Side-chain substitutions in a minibinder against a Roseospira phage protein

The target was a phage protein from Roseospira, or possibly a single domain of it. Its site combined a largely nonpolar helical surface with neighbouring strands and loops bearing aromatic and charged side chains.

Target sequence: MGWDDVADALAVTCRDHFGRPVTVQTLDPETGAIGAPYEIVAIFDRPAHPVDAGNSVAVSDSRPCLWLRLADCLVEPESGDRITIDGVPWTVAEKVEDGAGNARLYLHEG

Starting 64-residue minibinder: MSKKEIEEFLKLLEEFKEEIKDQYYLEIYIDDDGYLIIKLFANKDESPDDPIGEIRINLKNYLN

Co-folded model of the target and the binder:
């Protein structure tokens, strides 16, 4: 079993055990049009805000984010795309790919 | 997801780790912030700073 197959098996297993349904809608950045919604299963991380006033700026560690397999998406998500989780709308602020077919989408509400 | 379901998943991961151990190394732990960390390495002797894959799951989102 090659590296890609092992990494993907791990990703599928984590998705199946921790993932939740989310709705994705692609934004056309030139027209502002929102595409048709479709559902995928992804792992949502909504960290609690730290109450100890530790440090200024590990902002990316404190932001909500969505971890997903790109193969599950009809169109790879990009900044500006809409994600709906349990009826709550989110916008993709940043995408970080892992090079193994997965991505972490940092989100802001709205 | 309950603590028992998380424990059952960790058993599944340990079985997977054993299955692939001839070719790959899987490091599994829970960090101080309550994240389940799953790191995949090309071999057991790789630097812990250089996994070929990493998945982070915030267990606090799934407990109660």
């Amino acid at each position: 079993m090659g590296w890609d197959d092992v990494a993907d098996a791990l990703a599928v297993t984590c998705r199946d055990h921790f993932g939740r349904p989310v709705t994705v809608q692609t934004l056309d950045p030139e027209t502002g049009a929102i595409g048709a919604p479709y559902e995928i299963v992804a792992i949502f991380d909504r960290p609690a805000h730290p109450v100890d006033a530790g440090n200024s700026v590990a902002v990316s560690d404190s932001r909500p984010c969505l971890w997903l397999r790109l193969a599950d998406c009809l169109v790879e998500p990009e900044s500006g795309d809409r994600i709906t989780i349990d009826g709550v709308p989110w916008t993709v602020a940043e995408k970080v790919e892992d090079g193994a077919g997965n991505a972490r989408l940092y989100l802001h509400e709205g | 997801m309950s603590k028992k379901e998380i424990e059952e998943f960790l058993k599944l991961l340990e079985e997977f780790k054993e299955e692939i151990k001839d070719q790959y190394y899987l490091e599994i732990y829970i960090d101080d912030d309550g994240y389940l960390i799953i790191k995949l390495f090309a071999n057991k002797d790789e630097s812990p700073d250089d996994p070929i894959g990493e998945i982070r799951i915030n267990l606090k989102n799934y407990l109660n």

All structures and binding outcomes described here were computed, and none was measured in an experiment.

In the starting model, the binder's first helix and its second and third strands covered the target's helical surface from W3 to F18, while polar groups reached the target's D45 and R46. Each candidate was built on the working design, the best one so far, and compared with it. All substituted positions belong to the binder.

1. L to I at position 40, in the second strand, gave a predicted loss. The leucine had rested against the target's V6 and A7, whereas isoleucine made no lasting contact. The two are equally large and similarly nonpolar, so the position of the branch probably mattered. The starting sequence remained the working design.

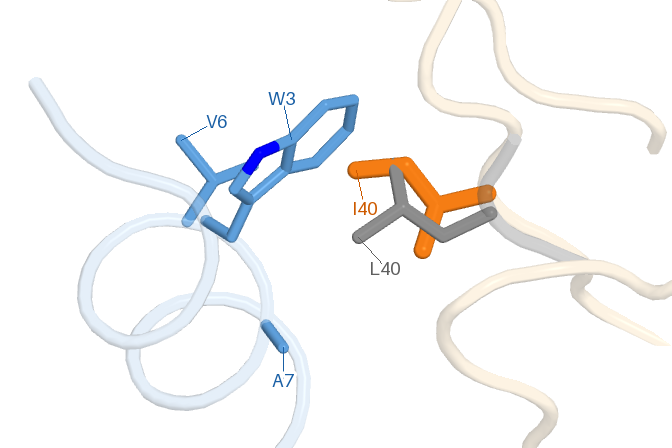
L to I at position 40, with the old side chain in gray, the new one in orange and target W3, V6 and A7 in blue. Here and below, any dashes link polar atoms that lie close in one sampled model; the text goes by what most predictions agree on, which may be fewer bonds.

2. Y to A at position 24, L to K at position 36 and N to Q at position 61 together brought a large predicted loss. Y24 had covered target W3 and V6 and hydrogen-bonded to the W3 backbone, L36 had met target F18, and N61 had bonded to the backbone of target R46. The candidate could not be placed reliably on the target. Lost nonpolar cover was a plausible cause, but no single substitution could be blamed.

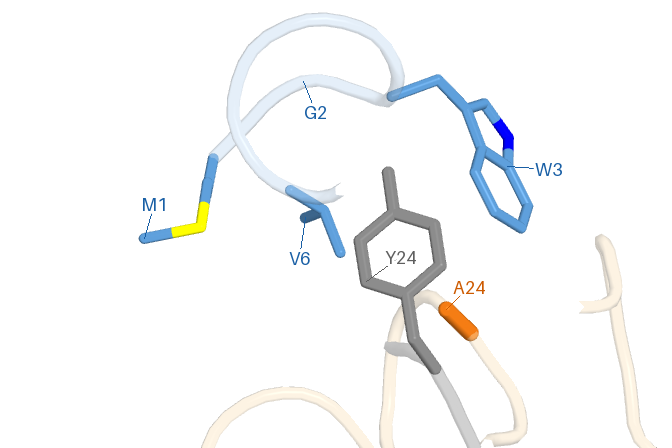
Y to A at position 24, beside target M1, G2, W3 and V6.

3. A candidate with F to T at position 9, L to H at position 26 and I to Y at position 57 was far inferior by the score. F9 had spanned the target's T13, C14, H17 and F18, I57 had shared C14 and F18, and L26 had grazed target L10. No dependable binding arrangement emerged, perhaps because more polar groups suited this hydrophobic face poorly.

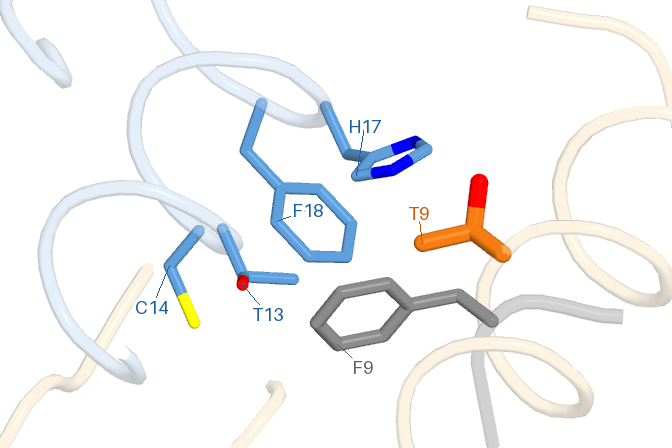
F to T at position 9, with target T13, C14, H17 and F18.

4. Y to N at position 62, in the C-terminal loop, left predicted binding about the same and was not kept. Asparagine still lay against target F18 but lacked the tyrosine's hydrogen bond to that residue's backbone. Neither the bond nor the ring appeared essential.

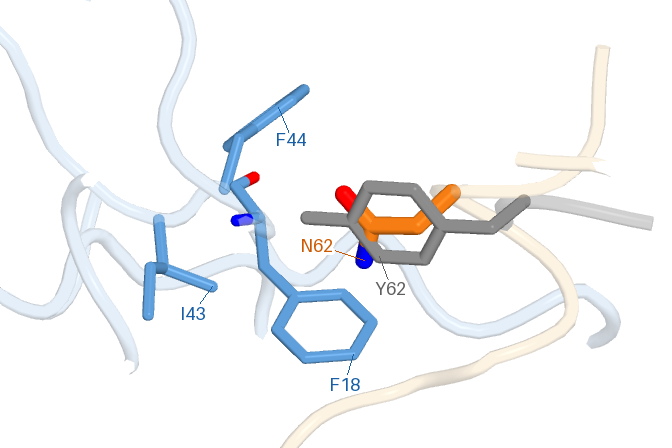
Y to N at position 62, near target F18, I43 and F44.

5. L to R at position 40 was predicted to impair binding. Leucine had fitted against target V6 and A7, and with arginine the model found no trustworthy placement for the binder. A long, charged side chain probably sat badly on those small nonpolar residues. Taken with the isoleucine result, this suggested a need for both leucine's shape and its chemistry.

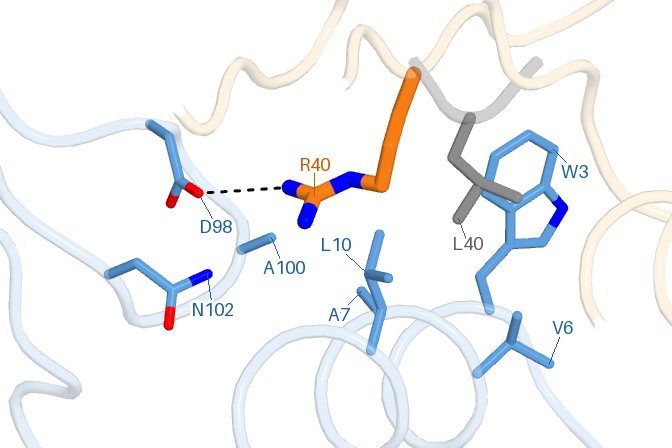
L to R at position 40, with target residues including W3, V6, A7 and L10.

6. Y to H at position 62 made no appreciable difference to the score, and tyrosine stayed. Histidine kept the contact with target F18 and traded the hydrogen bond to its backbone for one to target D45. The binder's Y35 let go of D45, while N58 now bonded to it through the main chain, and I57 reached target I43. These gains and losses may have cancelled.

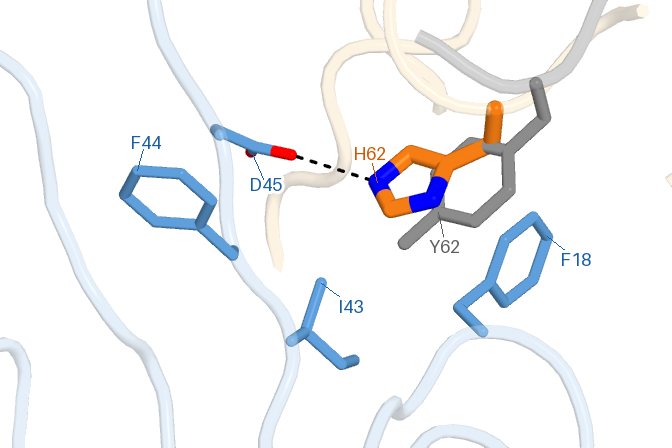
Y to H at position 62, alongside target F18, I43, F44 and D45.

7. A predicted loss followed I to L at position 55, in the third strand. Both isomers touched target C14 and W67, but leucine reached target I43 in place of L10. Nearby, the binder's I57 lost C14. Weaker cover of the target helix may have outweighed the relief of a like-charge approach between binder R56 and target R104.

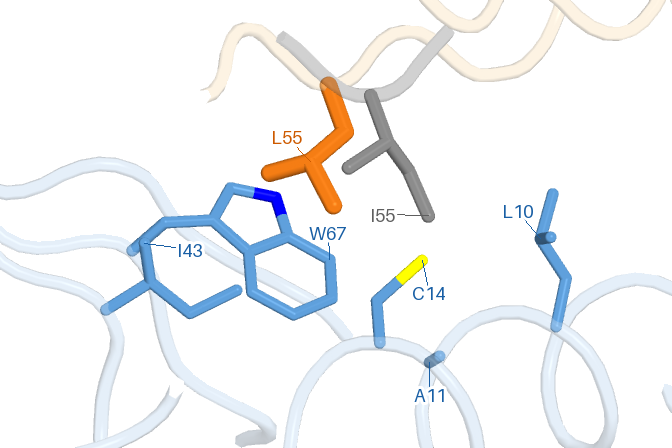
I to L at position 55, among target L10, A11, C14, I43 and W67.

8. Combining F to H at position 9, I to M at position 57 and N to T at position 58 was predicted to impair binding. Of the phenylalanine's broad footprint, histidine retained only target F18. Methionine left target C14 and F18 for W67, and threonine lacked the hydrogen bond to target D45. The binder also shifted and its Y35 lost D45, so the cost could not be assigned to one position.

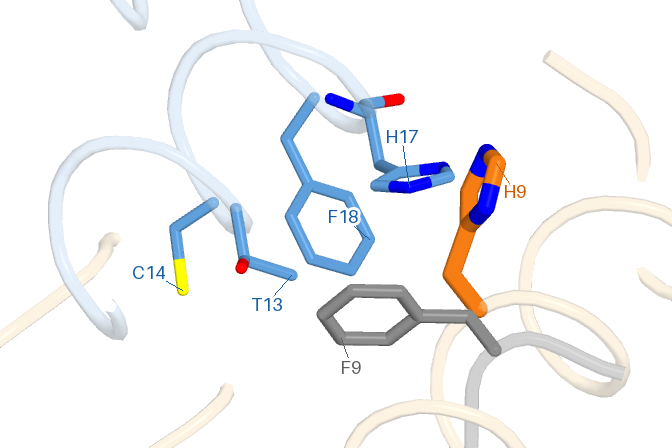
F to H at position 9, facing target T13, C14, H17 and F18.

9. With L to K at position 12, in the first helix, the score was essentially unchanged, and the substitution was not adopted. The leucine's contact with target H17 disappeared, while binder Y24 gained a hydrogen bond to the backbone of target M1. Position 12 seemed peripheral enough to tolerate a charge.

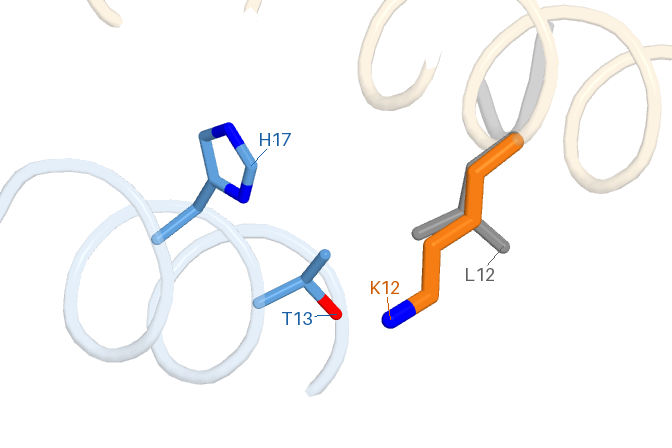
L to K at position 12, with target T13 and H17.

10. L to F at position 26, in the first strand, was inferior by the score. The ring pressed against target L10, which leucine had only brushed, and the binder's third strand gained backbone hydrogen bonds. However, binder L40 lost target V6 and A7, and Y24 lost its bond to target W3. The extra bulk may have improved one contact by displacing its neighbours.

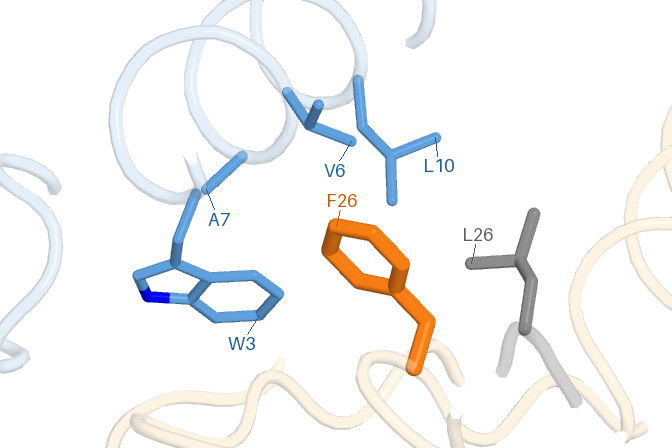
L to F at position 26, near target W3, V6, A7 and L10.

11. I to G at position 38 produced a large predicted loss. Isoleucine had reached from the second strand to target L10, and without it the binder's placement became uncertain. Glycine leaves a cavity and is a poor strand former, so both the interface and the binder's own fold may have suffered.

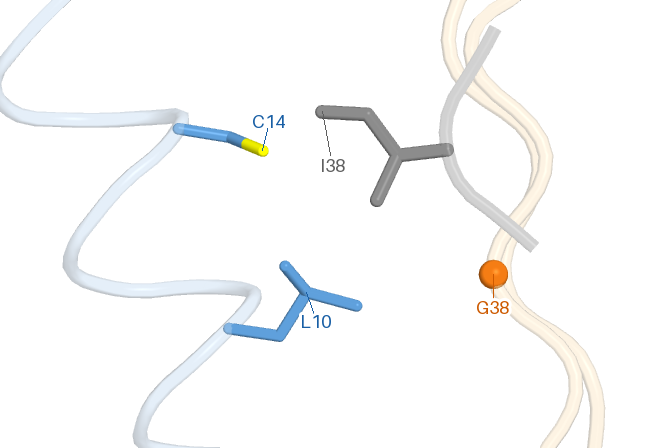
I to G at position 38, with target L10 and C14.

12. G to V at position 53, in the third strand, gave a predicted gain. Glycine had made no persistent contact, whereas valine lightly touched the target's A7, W67, D98, A100 and N102. It plausibly filled a small gap and steadied the strand, as beta-branched residues often do. This candidate became the working design.

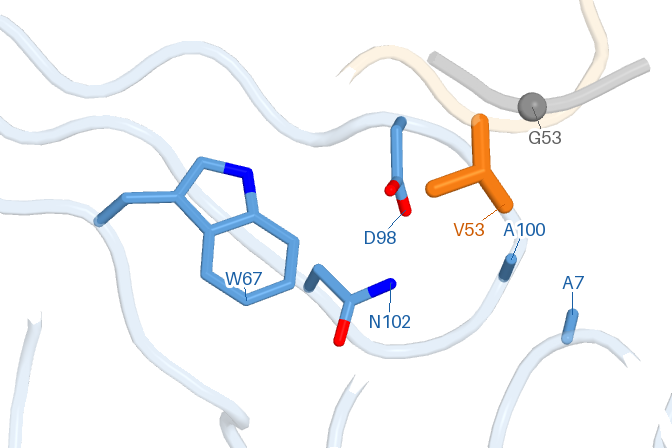
G to V at position 53, among target A7, W67, D98, A100 and N102.

13. I to D at position 52 was predicted to improve binding greatly, and was carried forward with V53. Both side chains lay against target W3, so the local contact did not explain the result. Elsewhere, binder L40 and A42 gained W3 and F16 gained target A9, although binder M1 lost target H17. The smaller residue may have let the tryptophan settle more closely against the binder.

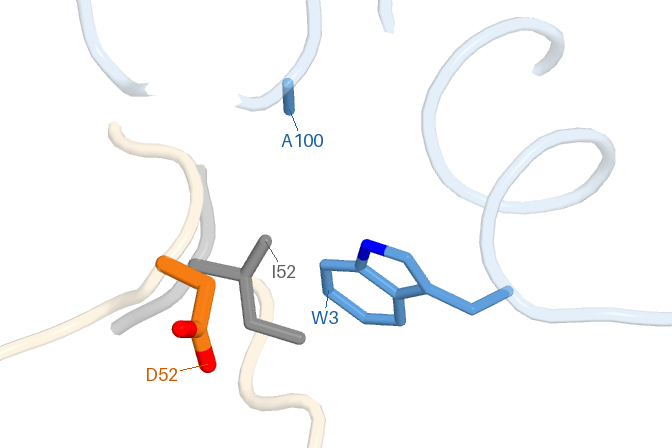
I to D at position 52, beside target W3 and A100.

14. The candidate carrying L to I at position 36, I to V at position 55 and N to Q at position 61 was superior by the score. I36 only skimmed target F18, and V55 kept target C14 and W67 but not L10. N61 had by now been making only faint contact, whereas the longer glutamine hydrogen-bonded to the backbone of target F44 and R46. Binder R56 also no longer sat close to target R104. These polar changes may have outweighed the lighter packing, though no substitution was tested alone. All three entered the working design.

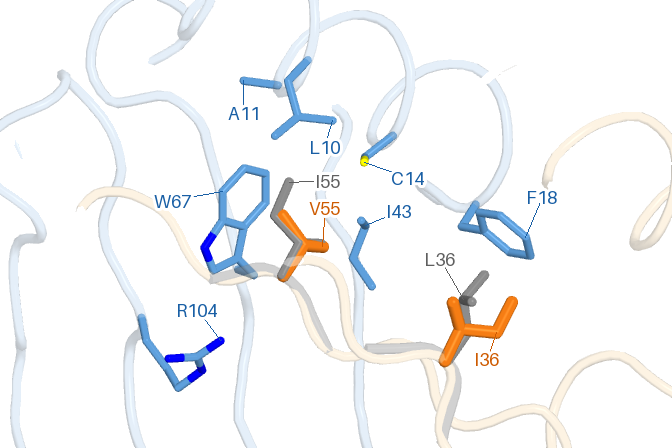
I to V at position 55 and L to I at position 36, with target residues including L10, C14, F18 and W67.

15. D to Y at position 52 led to a predicted loss. Aspartate had nestled against target W3, but tyrosine made only glancing contact with W3 and target D98. As isoleucine had also been inferior here, the position seemed to prefer something small or polar to a bulky partner for the tryptophan.

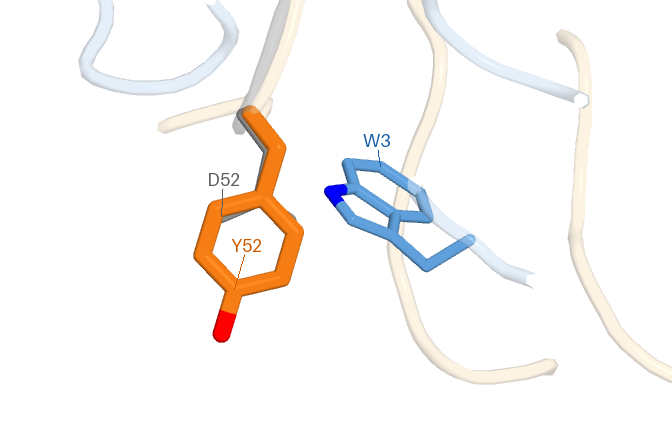
D to Y at position 52, next to target W3.

16. V to K at position 53 was predicted to impair binding severely. In place of valine's light contacts, lysine lay against target A7, formed a salt bridge with D98 and hydrogen-bonded to N102 and the A100 backbone. Yet the backbone of binder E54 lost its bonds to target W67 and R104, L26 lost target L10, and R56 again approached R104. Accommodating and desolvating the long lysine probably cost more than its new bonds returned.

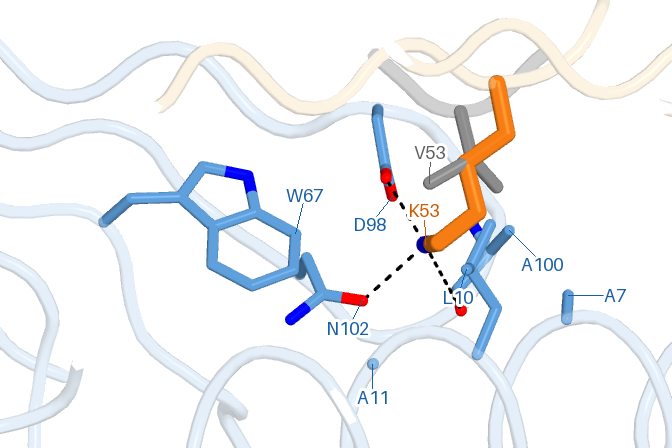
V to K at position 53, with target residues including A7, D98, A100 and N102.

17. Together, I to V at position 20, Y to F at position 24 and E to T at position 27 were neutral by the score and were not retained. Valine still met target V6, and position 27 had no stable target contact either way. Phenylalanine kept the ring against target G2, W3 and V6 without the hydrogen bond to W3, suggesting that the ring mattered more than the hydroxyl.

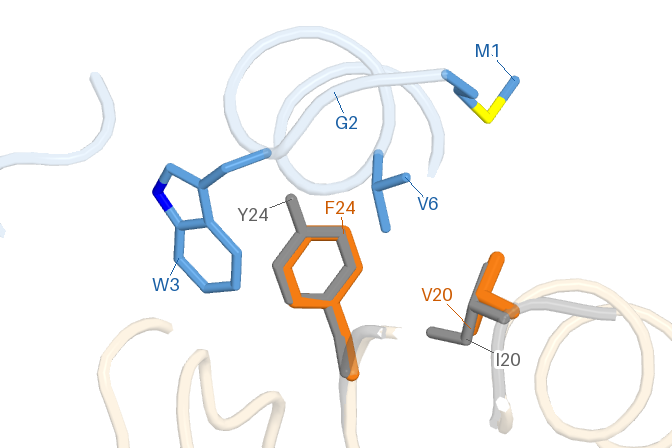
Y to F at position 24 and I to V at position 20, near target M1, G2, W3 and V6.

18. E to I at position 54, V to E at position 55 and Y to N at position 62 amounted to a predicted loss. E55 kept valine's contacts and added a hydrogen bond to target W67 and a salt bridge with target R104. Position 54, however, lost its backbone bonds to those same residues, and L26 lost target L10. N62 gave up the bond to target F18, which had been tolerated earlier, so suspicion fell on the strand substitutions without separating them.

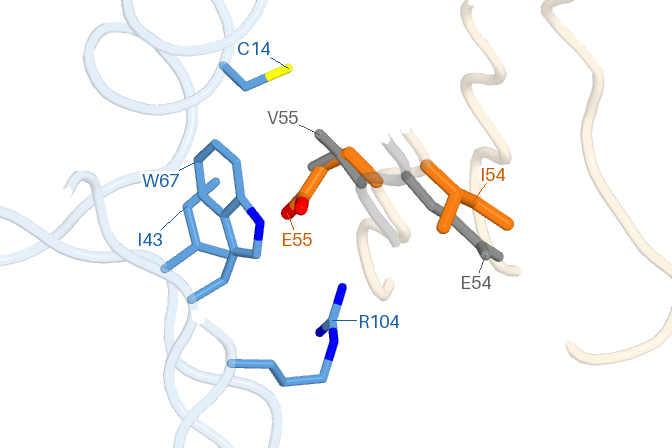
V to E at position 55 and E to I at position 54, with target C14, I43, W67 and R104.

The best design overall was candidate 14, which carried I36, D52, V53, V55 and Q61. It was far superior to the start by the score, and its interface was modelled with confidence.

Final sequence: MSKKEIEEFLKLLEEFKEEIKDQYYLEIYIDDDGYIIIKLFANKDESPDDPDVEVRINLKQYLN

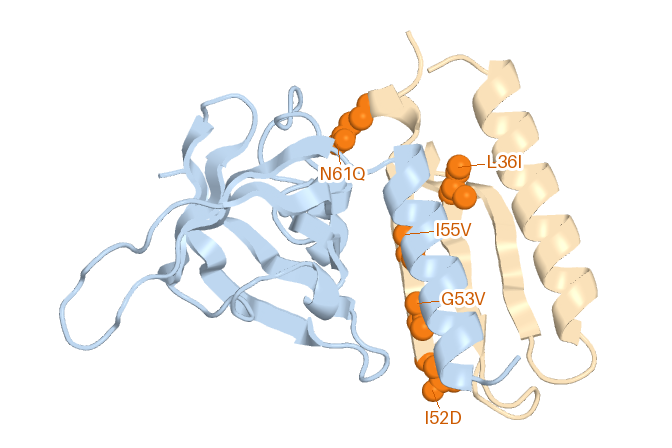
The whole final complex, with the target in pale blue, the binder in pale orange and side chains that differ from the start as orange spheres.

The predictions favored continuous nonpolar cover of the target's helical surface. Binder F9 covered the target's T13, C14, H17 and F18, with I57 also on F18. Binder L26 and I38 met target L10, while F16, L40 and an aromatic ring at position 24 gathered around target W3 and V6. Leucine was preferred to the alternatives tried at positions 26 and 40, whereas positions 12 and 62 were tolerant.

Along the third strand, the predictions favored compact side chains: aspartate at 52, valine at 53 and, as part of a combined change, valine at 55. Polar contacts completed the modelled interface, from the binder's E54 backbone to target W67 and R104, from Y35 and N58 to target D45, and from Q61 to the backbone of target F44 and R46. They disfavored removing the side chain at 38, adding bulk at 26 or 52, and placing long charged residues at 40 or 53. New salt bridges did not rescue candidates that lost the strand's backbone hydrogen bonds and nearby nonpolar packing.